Biochemist: The target is an acyl carrier protein from Streptomyces, and the binder is a nanobody. I number residues sequentially along each chain as shown.

Target: MSQDTTVRAAGTGDDASSGAIVTDVMVTITGLPPEVCARPTAALANDLGVDSLQLLEIVETLQGRLGIVVADEVTARVRSVADLQDAVARLMAPAS
Starting binder: EVQLVESGGGLVQAGGSLRLSCVASGITIGDSPMAWYRQPPGNERDWVATIGRENTYYADSVKGRFTVSRDNAKNTLYLQMNSLEPEDTATYYCWDRSLRIWGQGTLVTVSS

Structure prediction before any mutation:
């Protein structure tokens, strides 16, 4: 019901929701622990071993699940978990 | 043959310390992302720590008490465990991200 979902429109709930989906997709694709996949400072390639093919698979899965389009230049700049979380959050934000 | 072999486990009193080792053979571990996991009796395997090329990461339950390191000259990953608590009782495994292989585990028992 729309009233039940209005609690989540408090300005911070959308970021937490997209962040949880990013974590879930990363866990599904990589097999890495959720706690590590949620760690904003973690370097995807250098610390977690997420190579460019896995990153592409993560991005493609996020696009499908969230109905977003992640431009190639955005993907090319993603280096950390925070970069990925921020990119998704920006694309999920209402048009402003 | 490629193997990771953990050692250093044993029985220790609460508040005590242990250092675990994971020796790799048949491969050079280099700066490959590696991790420690643990499996408490009757429970699922839980993540403990990851060491990457740039940084090291710890589960909240062990942060400040455990330190992961590696010595590439000895091809060995270490886990220094301080201020041990009974809830740290588990079989500890090392894991290599690139090869997706596990060691056989070493049992740590922390008595109160």
């Amino acid at each position: 019901m729309s009233q039940d979902t209005t609690v989540r429109a408090a300005g911070t709930g959308d970021d937490a929701s997209s962040g949880a989906i990013v974590t879930d997709v990363m866990v599904t694709i990589t097999g890495l622990p959720p706690e590590v996949c949620a760690r904003p400072t973690a370097a995807l390639a250098n610390d977690l071993g997420v190579d460019s093919l896995q990153l592409l698979e993560i991005v493609e899965t996020l696009q499908g699940r969230l109905g977003i389009v992640v431009a190639d230049e955005v993907t090319a700049r993603v280096r950390s978990v925070a970069d990925l979380q921020d990119a998704v959050a920006r694309l999920m934000a209402p048009a402003s | 043959e490629v193997q990771l072999v953990e050692s250093g486990g044993g029985l220790v009193q609460a508040g005590g310390s242990l250092r675990l080792s994971c020796v790799a053979s048949g491969i050079t571990i280099g700066d490959s992302p590696m991790a420690w996991y643990r499996q408490p009796p009757g429970n699922e395997r839980d993540w403990v720590a990851t060491i990457g090329r740039e940084n090291t990461y710890y589960a909240d339950s062990v942060k400040g008490r455990f330190t992961v390191s590696r010595d590439n000259a000895k091809n060995t990953l270490y886990l220094q465990m301080n201020s041990l608590e009974p809830e740290d009782t588990a079989t500890y495994y090392c894991w290599d991200r690139s090869l997706r292989i596990w060691g056989q585990g070493t049992l740590v028992t922390v008595s109160s």

How does the starting design sit?

Structural biologist: It covers a patch of helix and loop running from the target's I29 to Q54. In CDR2, R53, E54 and N55 line up along target N46 and D47, while Y57 packs on R39, A42 and D47. In CDR1, P33 rests on D47 and L48. In CDR3, W95 packs on L32, and R97 reaches L32, L48, G49 and Q54. Framework W47 covers the target's P33, E35 and V36. All of this, structures and effects alike, is calculated from models and interface scores; no experiment stands behind it, and whether any candidate really binds is unknown.

Biochemist: I'm planning to introduce P to A at position 33 and G to R at position 52. P33 packs on target D47 and L48; G52 only comes near N46 and D47. What happens to binding?

Structural biologist: Binding is predicted to decrease sharply, so the template stays as it is. The model finds no dependable pose, so there are no new contacts to read. Arginine is bulky where glycine had no side chain, which may be part of the trouble, but the two substitutions can't be separated.

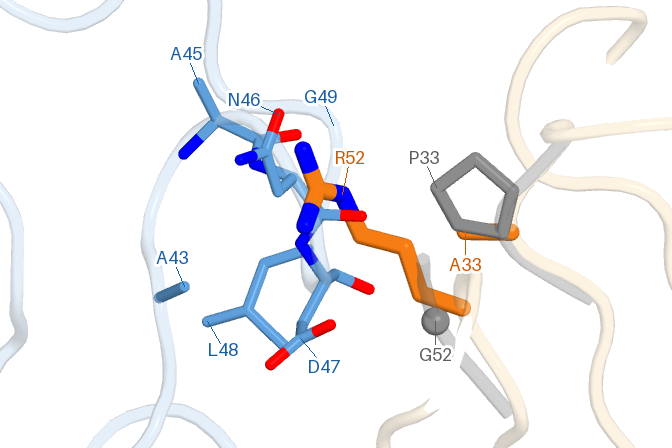
P33A and G52R, laid onto the template's pose, near target N46, D47 and L48; old side chains are gray, new ones orange and target residues blue. Dashes in these pictures mark polar contacts in a single prediction; the description keeps to bonds found in a majority of the models.

Biochemist: Could you tell me how binding shifts, if at all, with E to G at position 54 plus R to N at position 97? E54 hydrogen-bonds to target N46 and packs on it, and its backbone bonds to D47. R97 packs on L32 and G49 and hydrogen-bonds to Q54 and to the backbone of L48 and G49.

Structural biologist: It shifts far downward in the prediction, and the template is kept. Again no reliable pose emerges. Both new residues are smaller, so the likely cost is lost reach, though the pair doesn't say at which position.

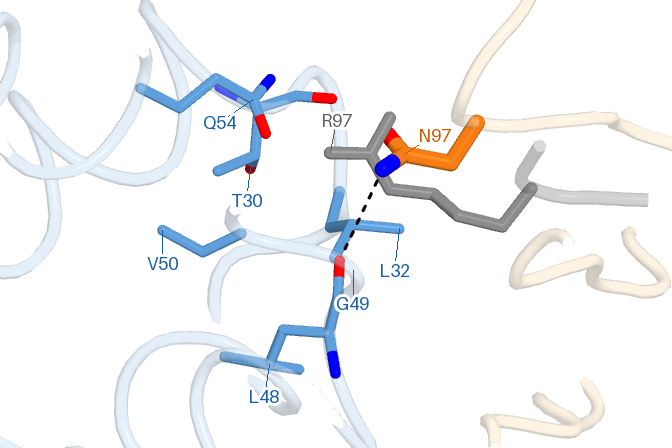
R97N near target L32, L48, G49 and Q54.

Biochemist: Relative to the template, is the candidate with E to A at position 54 and R to K at position 100 a tighter or a looser binder? E54 has the contacts just described; R100 only grazes target T30 and Q54.

Structural biologist: Much looser, by prediction, and it is set aside. The pose is not trustworthy. Alanine can't replace a side-chain hydrogen bond to N46, which may matter, but the lysine came along too.

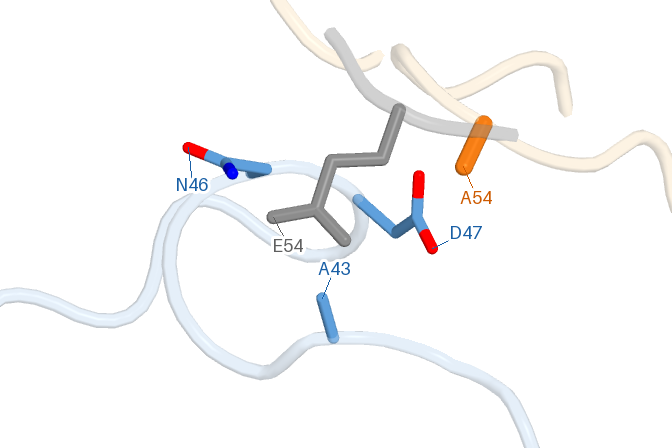
E54A near target A43, N46 and D47.

Biochemist: If we swap in E to F at position 54 alone, does the binder hold onto the target any differently? The glutamate's bond to N46 is again at stake, along with its negative charge close to D47's.

Structural biologist: Yes, it is expected to lose hold badly, and the template stands. This time one substitution accounts for the whole drop. The model settles on no pose, but phenylalanine removes the like charge and also the polar group facing N46, and the second effect probably outweighs the first.

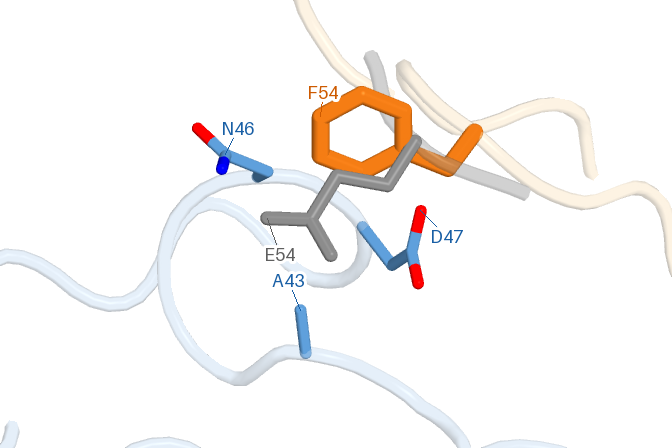
E54F near target A43, N46 and D47.

Biochemist: I'm planning to introduce N to E at position 55 and Y to F at position 57. N55 hydrogen-bonds to target D47 through both side chain and backbone. Y57 packs on R39, A42 and D47 and hydrogen-bonds to D47. What happens to binding?

Structural biologist: Binding is predicted to increase, and both substitutions enter the template. E55 now hydrogen-bonds to target T41 and keeps its backbone bond to D47, despite two negative charges sitting close. F57 keeps all of the tyrosine's packing without its hydrogen bond. The new bond to T41 may offset those lost at D47, but the credit can't be divided.

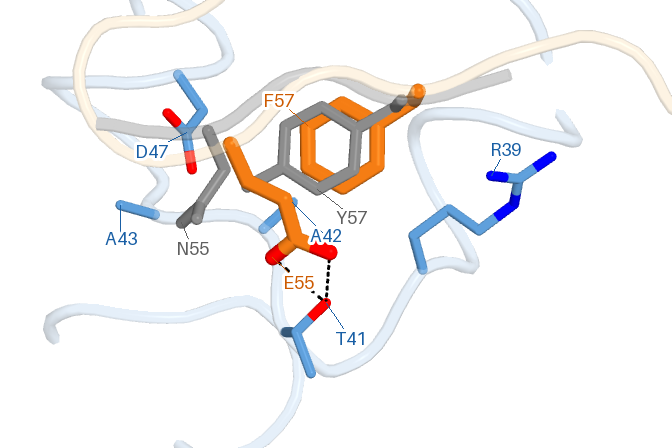
N55E and Y57F near target R39, T41, A42 and D47.

Biochemist: How would binding shift, if at all, with P to V at position 33? In the updated template, P33 packs on target D47.

Structural biologist: It shifts upward in the prediction, and V33 is carried forward. Valine packs on both D47 and L48. Elsewhere, R97 gains packing on T30, and R100 gains a hydrogen bond to the backbone of I29. A compact greasy side chain probably suits the surface beside L48.

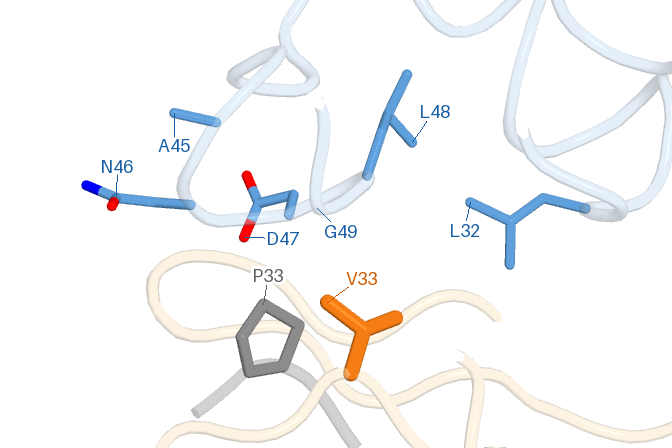
P33V near target L32, D47, L48 and G49.

Biochemist: Relative to that template, is V to L at position 33 with R to P at position 53 tighter or looser? V33 packs on target D47 and L48. R53 pairs backbone to backbone with N46, packs on it, and makes a backbone bond to D47.

Structural biologist: Looser by a wide margin, according to the model, so neither is kept. No pose can be relied on. Proline constrains the backbone, which may not suit a position that bonds through its backbone, but the leucine could also contribute.

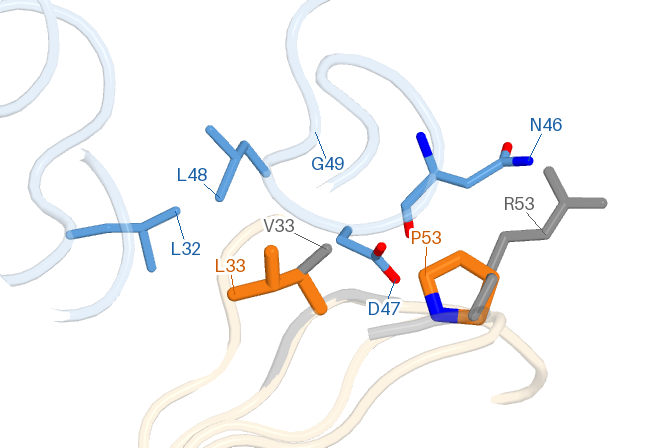
V33L and R53P, laid onto the template's pose, near target N46, D47 and L48.

Biochemist: If we swap in V to H at position 33 and F to S at position 57, does the binder hold on any differently? V33 has the same contacts as before, and F57 packs on target V36, R39, A42 and D47.

Structural biologist: Yes, it is predicted to lose much of its hold, and the template is unchanged. The pose is unresolved. Serine is too small to replace the broad packing of an aromatic ring, a plausible cause, though the histidine is a second suspect.

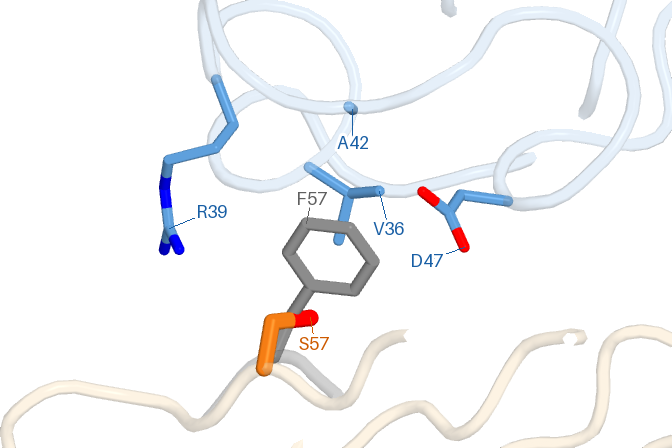
F57S, laid onto the template's pose, near target V36, R39, A42 and D47.

Biochemist: I'm planning to introduce R to L at position 53 and R to K at position 97. R53 has the N46 and D47 contacts already described. R97 packs on target T30, L32 and G49 and hydrogen-bonds to Q54 and to the backbone of L48 and G49. What happens to binding?

Structural biologist: Binding is predicted to increase, and both join the template. L53 keeps every contact the arginine had. K97 keeps all of its own except the bond to L48's backbone, and T50 now packs on target V36. These contacts don't clearly explain the gain, and the two substitutions were not tested apart.

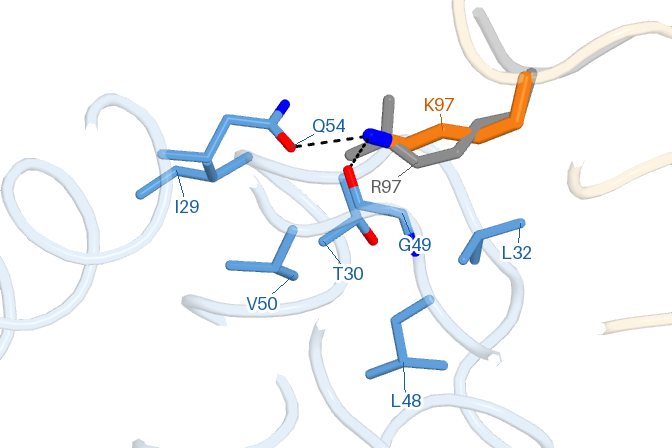
R97K near target T30, L32, L48, G49 and Q54.

Biochemist: Could you tell me how binding shifts with E to G at position 55 and R to G at position 100? E55 now forms a salt bridge with target R39 and a hydrogen bond to T41, plus its backbone bond to D47. R100 hydrogen-bonds to the backbone of I29 and T30.

Structural biologist: It shifts downward in the prediction, though the model still gives a pose. The template stays. G55 retains only the backbone bond to D47, and G100 has no steady contact. K97 also loses its hydrogen bonds to G49 and Q54, while gaining packing on L48. Removing two charged side chains that held the target is the likely cause, in unknown shares.

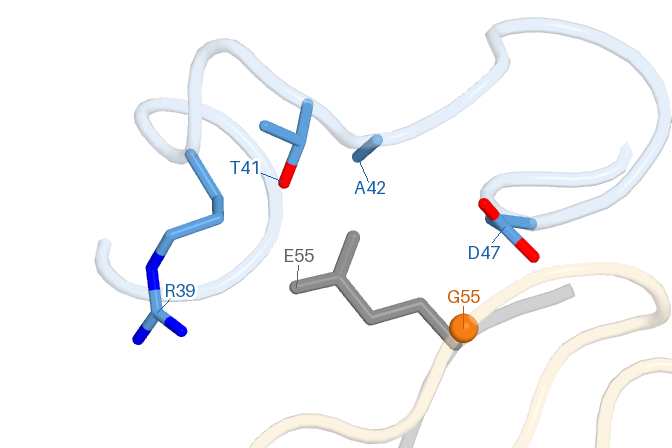
E55G near target R39, T41, A42 and D47.

Biochemist: Relative to the template, is G to Y at position 52 with E to D at position 55 tighter or looser? G52 lies near target N46 and D47 with little contact; E55 holds R39 and T41.

Structural biologist: Far looser, the model suggests, so the template remains. No pose is dependable. Tyrosine may simply be too large for the glycine's place, while aspartate keeps the charge on a shorter side chain; the pair leaves the cause open.

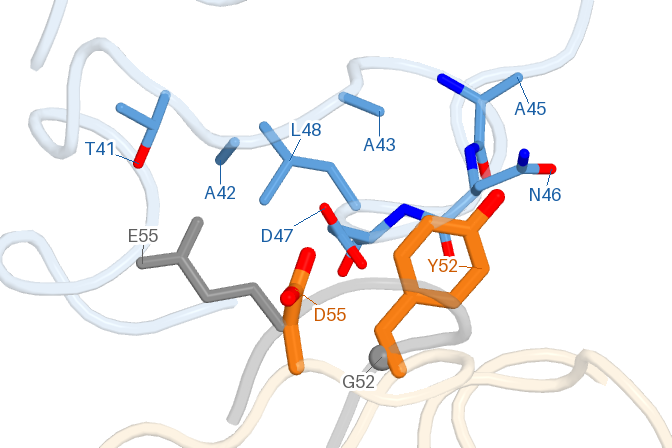
G52Y and E55D, laid onto the template's pose, near target T41, N46 and D47.

Biochemist: If we swap in only G to V at position 52, beside target N46 and D47, does the binder hold on any differently?

Structural biologist: Yes, it is predicted to lose hold severely, and G52 stays. With nothing else changed, the drop belongs to this position. There is no settled pose to inspect, but even a modest side chain seems to be too much here.

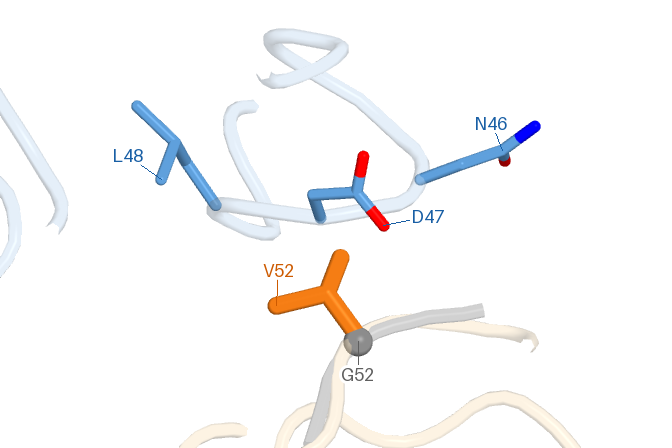
G52V, laid onto the template's pose, near target N46, D47 and L48.

Biochemist: I'm planning to introduce L to Q at position 53. L53 pairs with target N46 through its backbone, packs on it, and makes a backbone bond to D47. What happens to binding?

Structural biologist: Binding is predicted to stay put, and the template keeps its leucine. Q53 makes the same contacts. Nearby, E55 gains packing on T41 and D47 and a hydrogen bond to A42's backbone, and K63 no longer sits close to the like-charged R39. Since the backbone does much of the work here, greasy or polar may matter little.

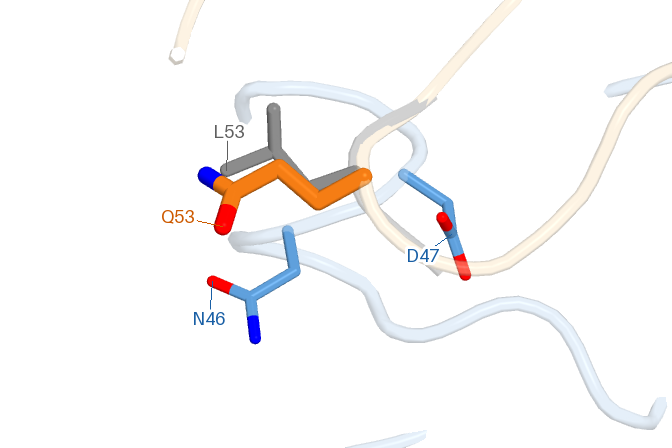
L53Q near target N46 and D47.

Biochemist: How would binding shift with V to D at position 33 and T to Y at position 50? V33 packs on target D47 and L48, and T50 on V36.

Structural biologist: It shifts steeply downward in the prediction, and both are dropped. The pose is unreliable. An aspartate near D47 would bring two negative charges together, a likely penalty, but the bulky tyrosine may add its own.

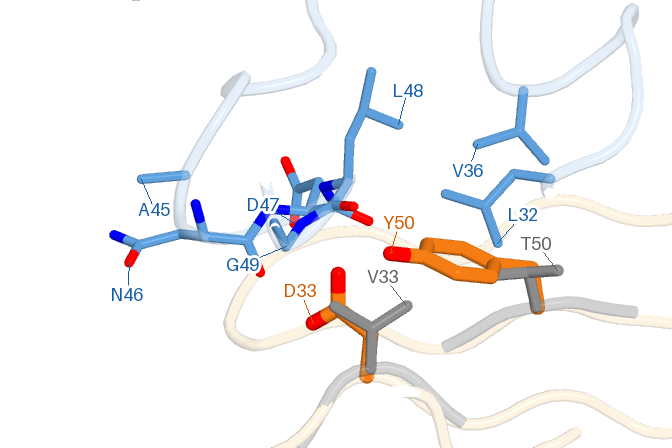
V33D and T50Y, laid onto the template's pose, near target V36, D47 and L48.

Biochemist: Relative to the template, is V to M at position 33 alone tighter or looser? The valine's packing on target D47 and L48 is what changes hands.

Structural biologist: Much looser, by prediction, so V33 stays. Yet M33 packs on D47, L48 and also L32; the only listed loss is T50's packing on V36. The contacts don't account for so large a drop. Methionine's longer, more flexible side chain may fit less well.

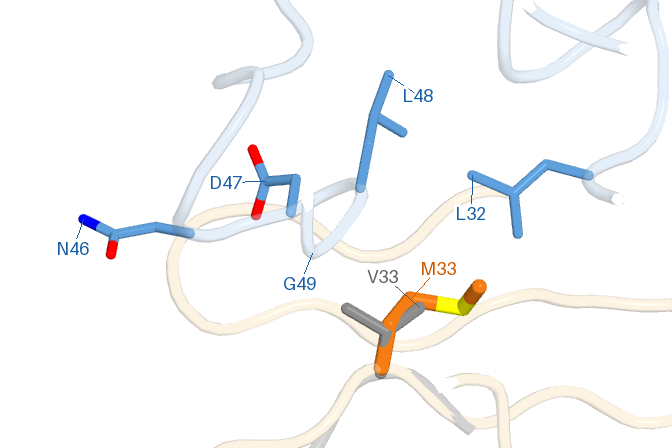
V33M near target L32, D47 and L48.

Biochemist: If we swap in E to G at position 54 and E to N at position 55, does the binder hold on any differently? E54 bonds to and packs on target N46; E55 holds R39 and T41; both make backbone bonds to D47.

Structural biologist: Yes, it is expected to lose hold heavily, and both glutamates stay. G54 is left just skimming N46 and D47. N55 bonds to and packs on D47 but gives up R39 and T41. V33 and L53 lose contacts with D47, and T50 its packing on V36, while W95 gains G31 and K97 gains L48. Losing two acidic side chains probably costs more than those gains return.

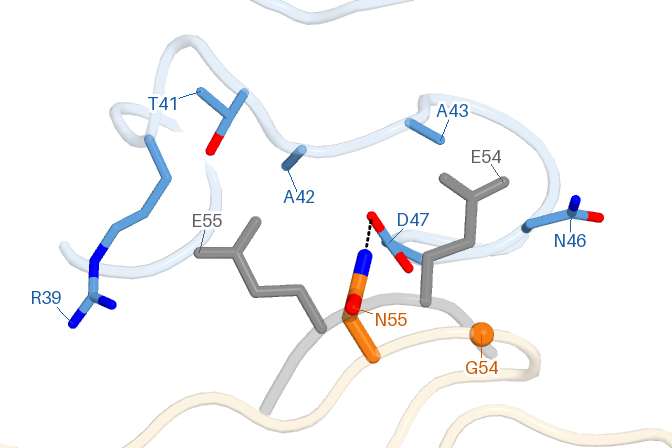
E54G and E55N near target R39, T41, N46 and D47.

Biochemist: I'm planning to introduce G to S at position 52 and L to Y at position 53. G52 sits near target N46 and D47; L53 has its backbone bonds to both and packs on N46. What happens to binding?

Structural biologist: Binding is predicted to decrease sharply, and the template stands. S52 does gain a hydrogen bond and packing on D47, and K97 packs on L48. But Y53 loses its backbone bond to D47, E54 loses N46 entirely, and V33 lets go of D47. The added bulk may disturb its neighbors, though which residue is responsible stays open.

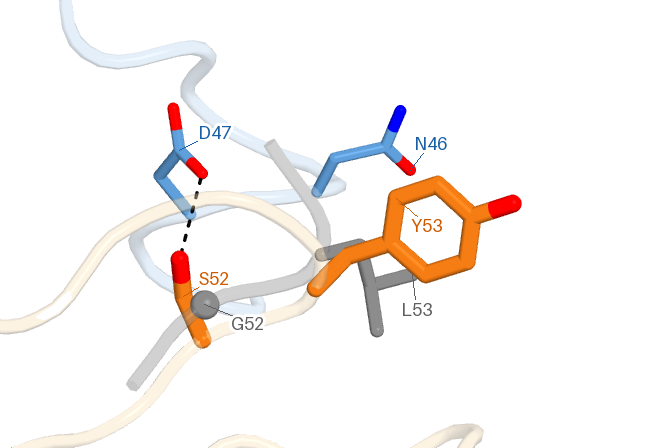
G52S and L53Y near target N46 and D47.

Biochemist: So where does the template end up?

Structural biologist: The best design is the one carrying V33, L53, E55, F57 and K97, predicted to bind far better than the start.

Final binder: EVQLVESGGGLVQAGGSLRLSCVASGITIGDSVMAWYRQPPGNERDWVATIGLEETFYADSVKGRFTVSRDNAKNTLYLQMNSLEPEDTATYYCWDKSLRIWGQGTLVTVSS

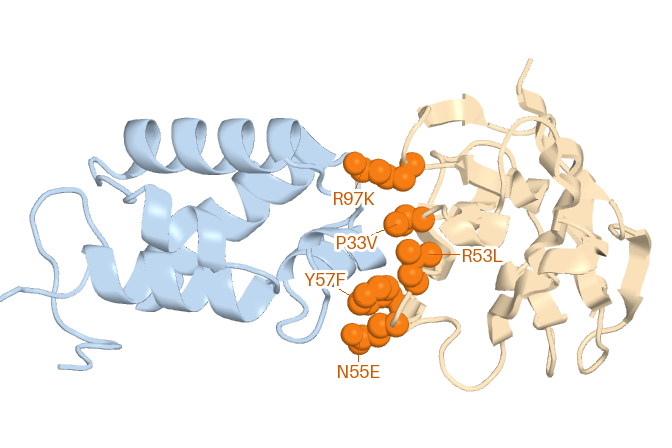
The whole final complex, with the target pale blue, the binder pale orange, and the side chains that differ from the start as orange spheres.

Biochemist: What does this target want from a binder?

Structural biologist: The predictions favor a CDR2 that lies close along target N46 and D47. Position 52 should stay glycine: valine alone is costly, and arginine, tyrosine and serine all fail in company. Position 54 wants glutamate for N46; phenylalanine alone fails, as do alanine and glycine in pairs. Position 53 accepts leucine or glutamine, while proline and tyrosine appear only in losing pairs.

Glutamate at 55 suits R39 and T41, and a flat aromatic at 57 suits R39, A42 and D47, although both arrived together. At 33, valine is favored over proline and methionine in single tests; alanine, leucine, histidine and aspartate did poorly alongside other changes. In CDR3, a long, positively charged residue at 97 reaches G49 and Q54, with lysine or arginine both workable, and R100 probably helps by holding the backbone of I29 and T30. W47 and W95, never varied, cover the target's P33 and L32. Above all, avoid bulk at 52 and the loss of the acid at 54.